# Mutating a minibinder against an Alicyclobacillus SGNH/GDSL hydrolase

The binder covers a patch of an SGNH/GDSL hydrolase family protein from Alicyclobacillus where helices lie beside a strand and a loop near the C-terminus. The surface mixes phenylalanines and other hydrophobic residues with serines and charged groups. Every structure and outcome here is computed, and none comes from an assay.

Target sequence: MNRKDESKRKKVGQPMRIVCAGDSLTRGVSLIRGRLRIVENPYPKLLEQSLRSAFGATTALGEITVTNRGAFNDNSSSLLKRLAKDVLSEEPDIVVIEIGANDCDFRWNEVAEAPDLEHTPYVPLERFASNIERMVEQIQEAGAKPLLLTLLPLDPVRYYRHLSKRFGTGIAHWIACCGGIEHWHNRYDEALRQCVGKLGVDHIDVRARDGQVQLWRSMLSDDGIHLTATGYQHVSSMVFSSLFALRLVNPGTVSETAAEPHIVS

Starting binder: EPERVTPDELDEAFERFMDRLFRRLSGDDGSSRSVSFGSLSSSDHREFERFAIRFVRLARANDLDALRALIRAV

Predicted starting complex, target first:
């Protein structure tokens, strides 16, 4: 896709387009009263609200948009497959990527049926890393700036309880072979960190150091893998802060077309 | 009579303001900024967001007295 030809026209209040791409944690899924529901305010919606609060509804950047392209059950392979059609077609300036939680997951019905066999995750670790690199490349080739979140923490106790209730305790053998739910998840987080470090791409380290385990657990729904409303607010605030800290959005570079060039009195 | 603030001057002032605010909220993690926000509490992130929104609003309104007061409060 060709970039819009900005070189031959005056810059006219061009909108800032942010697309949030990812899985259920971008979509806004939460376990509420035993059912998976989409919350009223997923993080992309909250982020748009915060940006509009800062820049105003009718400024030259009053056309800041944050589009939610989260999809249930997406992994890095399925997101990569739809990236051009569902994400890049929006002609974004910034693409926020949150993906990986489903990559490291297993077909638990198969694990339960054959607990002593080796099982393959939905997306093997090396494929996960390759998919991230390819997404970053495609986003950059389209003229957009990628911003990746590291994997959001899960609660392994709640998640095991959720899984064993559905599939039985026989799955525990394979989980132990993997070093435990949290350890296995951390391997994918580590691979993502190595990938963004190698590529030099902007990212948000959501899991920094951590004495914050209890904070994240307080923000997860009862299944241990989806966020509460408070969790979505927290993610929104982290992304908002990072956009400014990484200079992806700046207060002083807001539209020159809605306001005349610098004017003395 | 004070000069009007240019967009570049606003970006520089904002960067210094955000650096100060981040250090205050996270404790001293050195002289360099990090994008590791996982060390901040939920309320610290919301405070960061609140100050940033207010800074941008005041800058766009060209309310330099309120901007100086906000920066001083950090």

The binder has 74 residues and presents two helices, a short strand and loops. Mutations are always in the binder. Residues numbered above 74 belong to the target, and lower-numbered target residues are labelled as such. Each mutant is built on and compared with the current lead, initially the starting design.

## Methionine in place of Arg33, alanine in place of Ser42, leucine in place of Phe48

Arg33, in a loop, has no steady target contact. On the second helix, Ser42 grazes Leu215 and His234, and Phe48 rests on Ser241.

Carrying these mutations, the binder is predicted to bind worse than the current lead. It has no reliable placement, so the cause is unclear, though Phe48 has the most evident packing to lose.

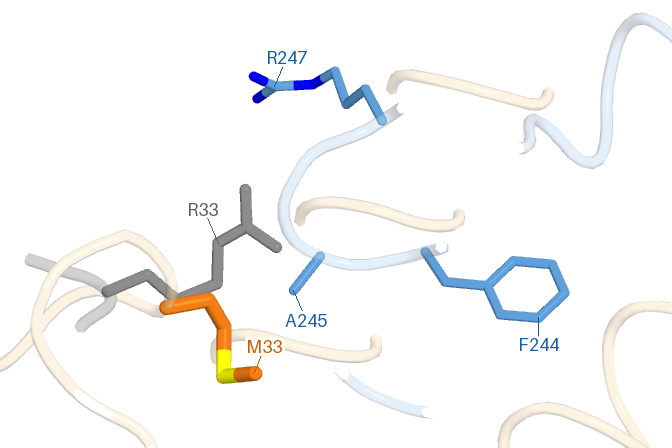
Methionine in place of Arg33 near Phe244, Ala245 and Arg247, with the old side chain gray, the new one orange and target residues blue. These views use one predicted model apiece and draw its polar contacts as dashes; the description keeps to bonds found in a majority of the models.

## Aspartate in place of Glu49, lysine in place of Ile53, alanine in place of Arg57

All three sit on the second helix. Glu49 hydrogen-bonds to target Ser50 and Ser237 and lies against Phe240. Ile53 touches target Ser50, Ser53, Ala54 and Phe240, while Arg57 bonds to the target's Ser53 backbone and touches its Ala54.

If these mutations are introduced, the predicted verdict is severe impairment. No dependable pose emerges. Aspartate may be too short for glutamate's hydrogen bonds, and alanine cannot supply arginine's.

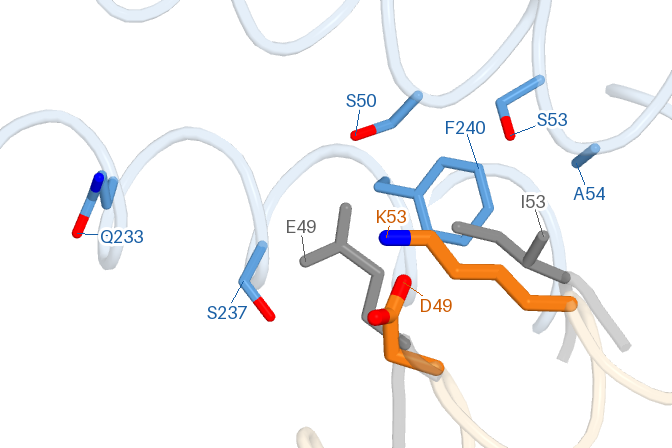
Aspartate in place of Glu49 and lysine in place of Ile53, with target Ser50, Ala54, Ser237 and Phe240.

## Methionine in place of Glu15, leucine in place of Phe48 and Glu49

Glu15, on the first helix, forms a salt bridge with Arg247. Phe48 meets Ser241, and Glu49 bonds to target Ser50 and Ser237.

With these mutations, the binder likely ranks far below the current lead. Its position is uncertain. Hydrophobic side chains can replace neither carboxylate's polar interactions, which plausibly explains the loss.

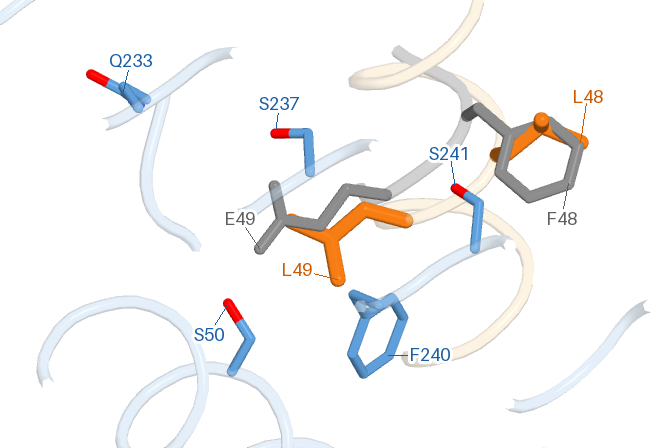
Leucine in place of Glu49 and Phe48, with target Ser50, Ser237, Phe240 and Ser241.

## Valine in place of Phe14 and Ala52

Phe14, on the first helix, packs against Phe244 and Pro251. Ala52, on the second, touches Phe240.

What this pair does to predicted binding is strengthen it, and the mutant becomes the current lead. Val14 retains only Pro251, while Val52 reaches both phenylalanines. The binder shifts, bringing Met18 onto Arg247 and Pro251 and Leu21 onto Phe244, at the cost of Asp11's hydrogen bond to Gly252 and Arg57's packing on target Ala54. Moving bulk from one helix to the other may seat both better around Phe244.

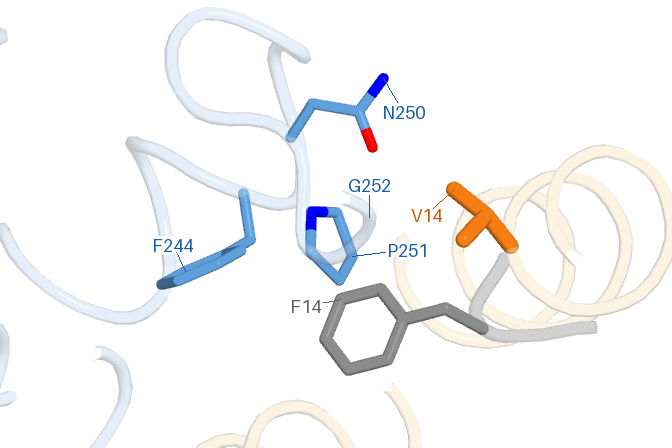
Valine in place of Phe14, with Phe244, Asn250, Pro251 and Gly252.

## Serine in place of Glu15, methionine in place of Phe17, isoleucine in place of Val35

Glu15 pairs with Arg247, and nearby Phe17 has no steady contact. Val35, on the binder's strand, makes backbone hydrogen bonds with His203 and Asp205 of the target's strand and packs on Ser242 and Leu246.

For this mutant, the computed binding result is a large loss relative to the current lead. It cannot be placed with confidence. The missing salt bridge is again a suspect, although no mutation is isolated.

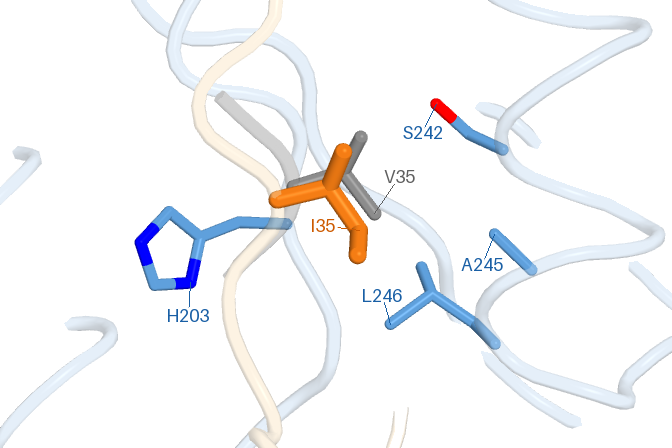
Isoleucine in place of Val35, with His203, Ser242, Ala245 and Leu246.

## Phenylalanine in place of Leu21, valine in place of Leu40

Leu21, on the first helix, lies against Phe244 and Ala245. Leu40, in a loop, only brushes Gln212.

Carrying both, the binder is expected to bind worse than the current lead. Phe21 finds no steady contact, and Val40 just grazes Leu215 and His234. The pose moves: His45 gains Ser237, but Met18 leaves Arg247 and Pro251, and Leu25 leaves Ser241. A rigid ring may fit poorly where leucine sits.

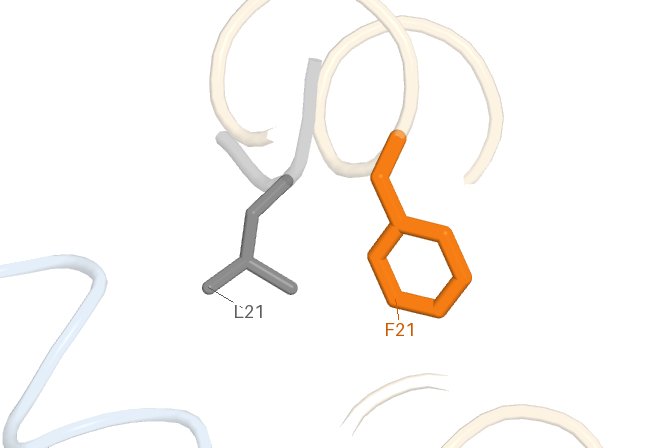
Phenylalanine in place of Leu21, with the old binder laid onto the new pose and no target residue near enough to draw.

## Isoleucine in place of Val35, lysine in place of Ser39

Val35 pairs with the target's strand and touches Ser242 and Leu246. Ser39, in the following loop, has no steady partner.

If these are introduced, the predicted verdict is improvement, and both are carried forward. Ile35 preserves valine's contacts and adds Ile204, whereas Lys39 only skims Arg209. Isoleucine is β-branched like valine and suits a strand, so the added packing may help, though credit cannot be divided.

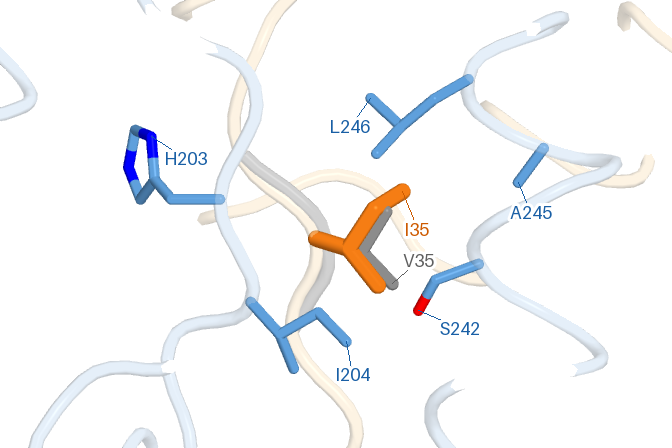
Isoleucine in place of Val35, with His203, Ile204, Ser242, Ala245 and Leu246.

## Glycine in place of Glu15, alanine in place of Phe37, valine in place of Glu49

The glutamates hold Arg247, target Ser50 and Ser237. Phe37, just beyond the strand, packs on Ile204, Met238 and Ser241, and its backbone bonds to Gln212.

With these three, the binder likely ranks far below the current lead. No convincing pose is found. Both carboxylates are gone again, and glycine may also loosen the first helix.

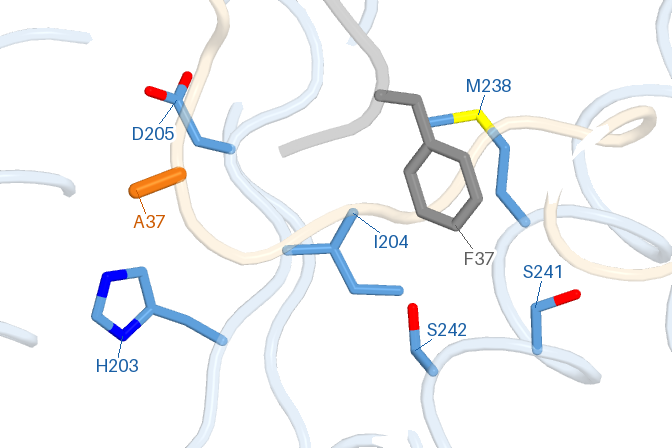
Alanine in place of Phe37, laid onto the earlier design's pose, with Ile204, Asp205, Met238 and Ser241.

## Aspartate in place of Glu15 and Ser36

Glu15 bridges to Arg247, and Ser36, on the strand, lightly touches Asp205 and Ala208.

What these mutations do to modelled binding is weaken it. Asp15 keeps the salt bridge, adds another to target Lys4 and bonds through its backbone to Arg247, and Phe22 gains Leu246. Asp36, however, sits close to Asp205, so repulsion between like charges is the likelier cause.

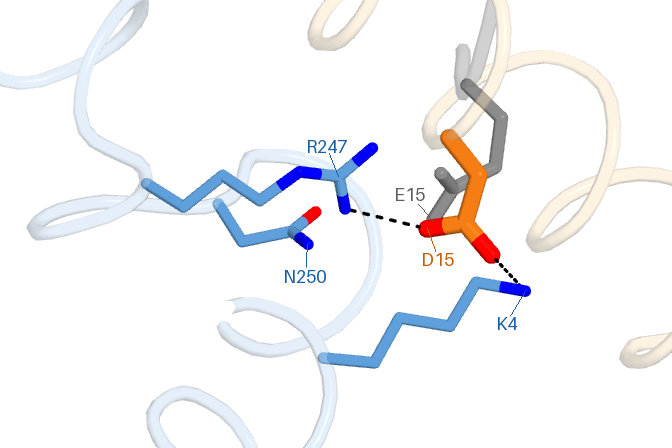
Aspartate in place of Glu15, with target Lys4, Arg247 and Asn250.

## Phenylalanine in place of Leu40, tryptophan in place of Phe55

Leu40's backbone now bonds to Gln212. The binder's Phe55, on the second helix, packs against Pro251.

The computed binding result for this mutant is a large loss. Its placement is unreliable. Tryptophan may be too bulky beside Pro251, but no contacts are available to confirm that.

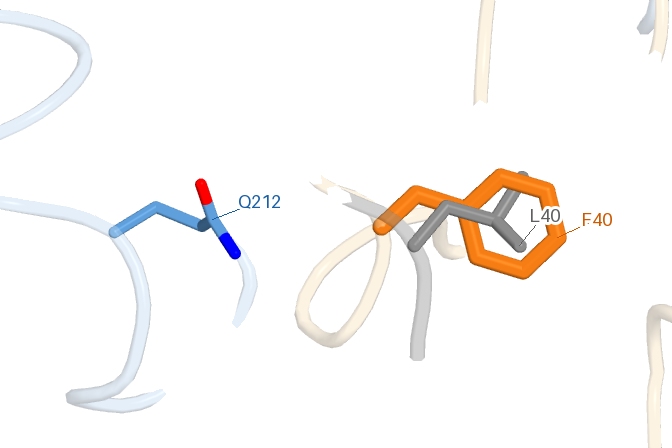
Phenylalanine in place of Leu40, with Gln212.

## Alanine in place of Phe37 and Arg60, isoleucine in place of Val56

Phe37 covers Ile204, Met238 and Ser241. On the second helix, Val56 sits among target Ala54, Phe55, Phe244 and Pro251, and Arg60 packs on target Phe55 and bonds to its backbone.

Carrying these mutations, the binder is predicted to bind better, and it becomes the current lead. Ile56 keeps valine's partners, while Ala60 merely grazes Val254. Ala37 still touches Met238, and both it and Gly38 now make backbone hydrogen bonds with Asp205. Asp11 gains a salt bridge to target Arg9 and Ser42 meets His234, although Met18 loses Phe244. Removing the ring may let the strand pairing extend.

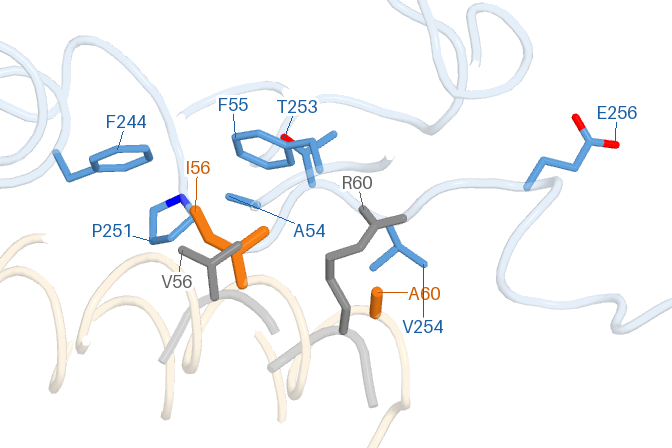
Isoleucine in place of Val56 and alanine in place of Arg60, with target Ala54, Phe55, Phe244, Pro251 and Val254.

## Valine in place of Ile35, phenylalanine in place of Leu40, lysine in place of Ile53

Ile35 pairs with the target's strand and packs on Ile204, Ser242 and Leu246. Leu40 has no steady contact at this stage, and Ile53 touches target Ala54 and Phe240.

If these are introduced, the predicted verdict is improvement, and all three are kept. Val35 holds the same partners, Phe40 brushes Leu215 and His234, and Lys53 retains only target Ala54. Phe17 gains Pro251, Phe48 packs on Ser241, and His45 hydrogen-bonds to that serine. Asp11's salt bridge, Ser42's packing and Glu49's bond to Ser237 are lost.

The mutated residues' contacts do not explain the gain. Phe40 and Lys53 both appeared in poorer mutants, so their partners or the earlier background probably mattered there.

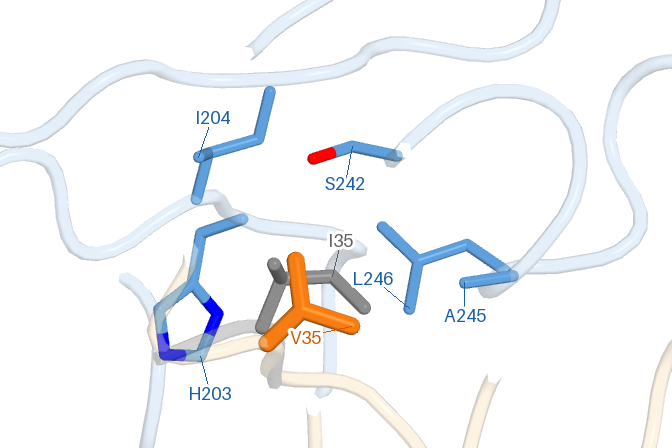
Valine in place of Ile35, with His203, Ile204, Ser242, Ala245 and Leu246.

## Methionine in place of Phe17 and Phe40, leucine in place of Ile56

Phe17 rests on Pro251, Phe40 skims Leu215 and His234, and Ile56 contacts target Ala54, Phe55 and Pro251.

With these mutations, the binder likely ranks far below the current lead. Leu56 keeps the same partners and Met40 grazes His234 and Ser241, but Met17 has no steady contact. Lys39 engages Arg209, while Leu21 loses Phe244 and Ala245 and Val35 loses Ile204. Phe17's ring may help seat the first helix.

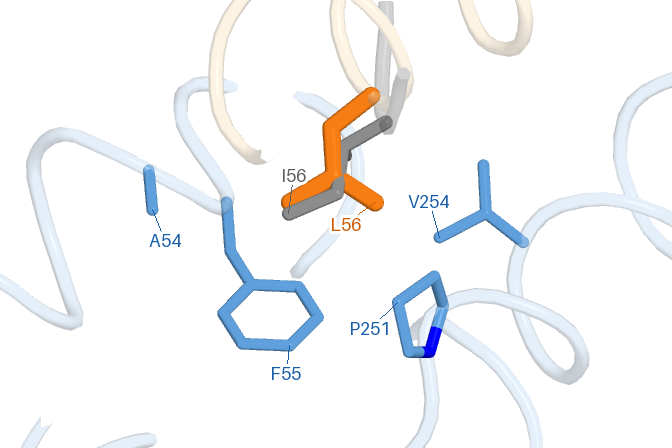
Leucine in place of Ile56, with the old binder laid onto the new pose, beside target Ala54, Phe55, Pro251 and Val254.

## Tyrosine in place of Leu21 and Ser34, tryptophan in place of Val35

Leu21 packs on Phe244 and Ala245. Ser34 hydrogen-bonds to His203, and Val35 pairs with His203 and Asp205.

What these mutations do to predicted binding is weaken it sharply. Tyr21 loses steady contact, as phenylalanine did. Tyr34 and Trp35 both forfeit their hydrogen bonding to His203, and Trp35 trades Ile204 for Ala245. In the shifted pose, Leu10 and Phe48 gain packing, but Phe17 leaves Pro251, and Met18 and Asp19 leave Arg247. The rings probably crowd a closely fitted surface.

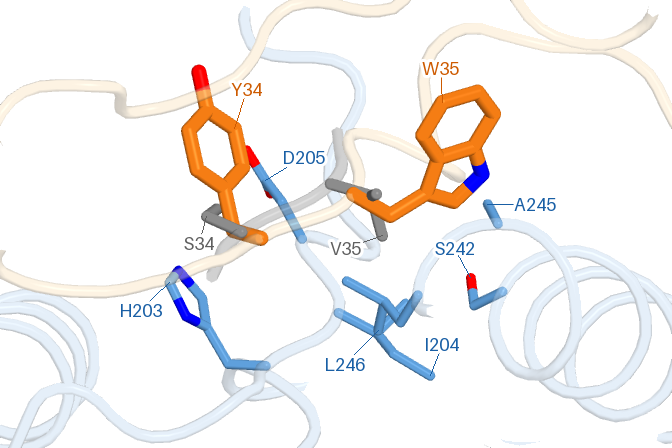
Tryptophan in place of Val35 and tyrosine in place of Ser34, with His203, Ile204, Asp205, Ser242 and Leu246.

## Glutamate in place of Arg33, valine in place of Ile56

Arg33 now forms a salt bridge with Asp202 and bonds to the backbones of Gly200 and His203. Ile56 packs on target Ala54, Phe55 and Pro251.

Here the computed binding result is a large loss, with no trustworthy pose. Earlier leads accommodate Val56, so suspicion falls on the charge reversal beside Asp202.

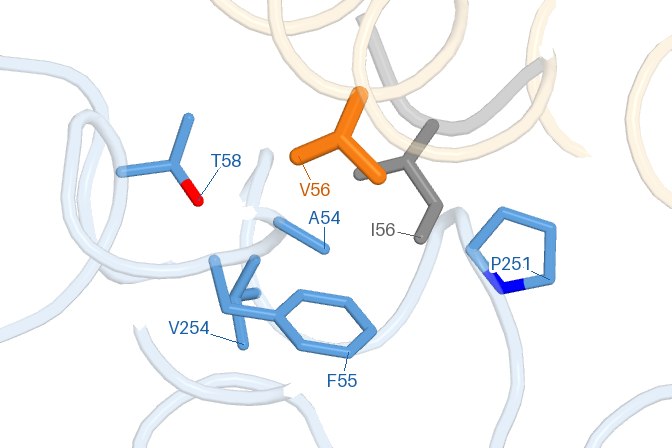
Valine in place of Ile56, with target Ala54, Phe55, Thr58, Pro251 and Val254.

## Asparagine in place of His45, methionine in place of Ile56

His45, on the second helix, packs on Ser237 and Met238 and bonds to Ser241. Ile56 lies against target Ala54, Phe55 and Pro251.

Carrying this pair, the binder is predicted to bind far worse, and the current lead stands. The mutant's position is unresolved. Asparagine may lack histidine's reach and flat packing surface, and flexible methionine may fit less snugly than isoleucine.

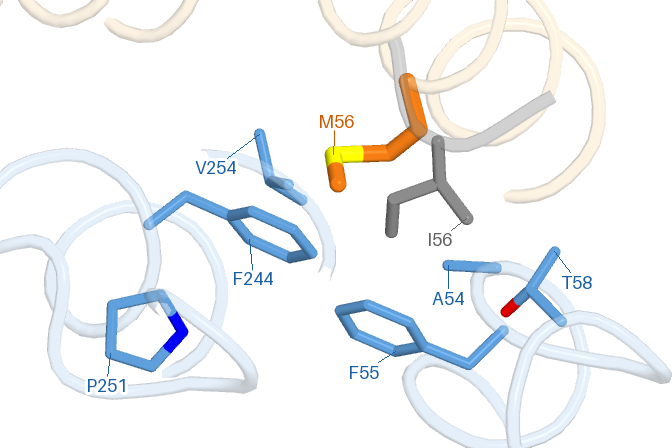
Methionine in place of Ile56, with target Ala54, Phe55, Phe244 and Pro251.

## The best design and what the target wants

Final binder: EPERVTPDELDEAVERFMDRLFRRLSGDDGSSRSVSAGKFSSSDHREFERFVKRFIRLAAANDLDALRALIRAV

This design carries Val14, Ala37, Lys39, Phe40, Val52, Lys53, Ile56 and Ala60, with position 35 back at valine. It is predicted to bind far better than the start, with a confidently modelled interface.

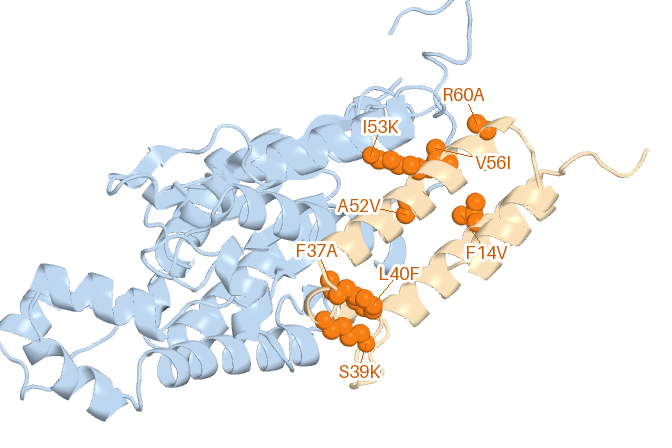
The final complex, with the target pale blue, the binder pale orange and side chains that differ from the start as orange spheres.

Since mutations always come in groups, individual preferences are inferences. The predictions favor hydrophobic side chains around Phe240, Phe244 and Pro251: valine at binder positions 14 and 52, leucine at 21, isoleucine or valine at 56, and phenylalanine at 17 and 55.

Along His203 to Asp205, they favor backbone pairing, with serine at 34, valine or isoleucine at 35 and room for alanine at 37. The polar anchors to preserve are the binder's Glu15 and Asp19 at Arg247, Arg33 at Asp202, His45 at Ser241 and Glu49 at target Ser50.

The predictions disfavor removing the carboxylates at 15 and 49, placing acids at 33 or 36 beside the target's aspartates, and putting aromatic rings at 21, 34 or 35.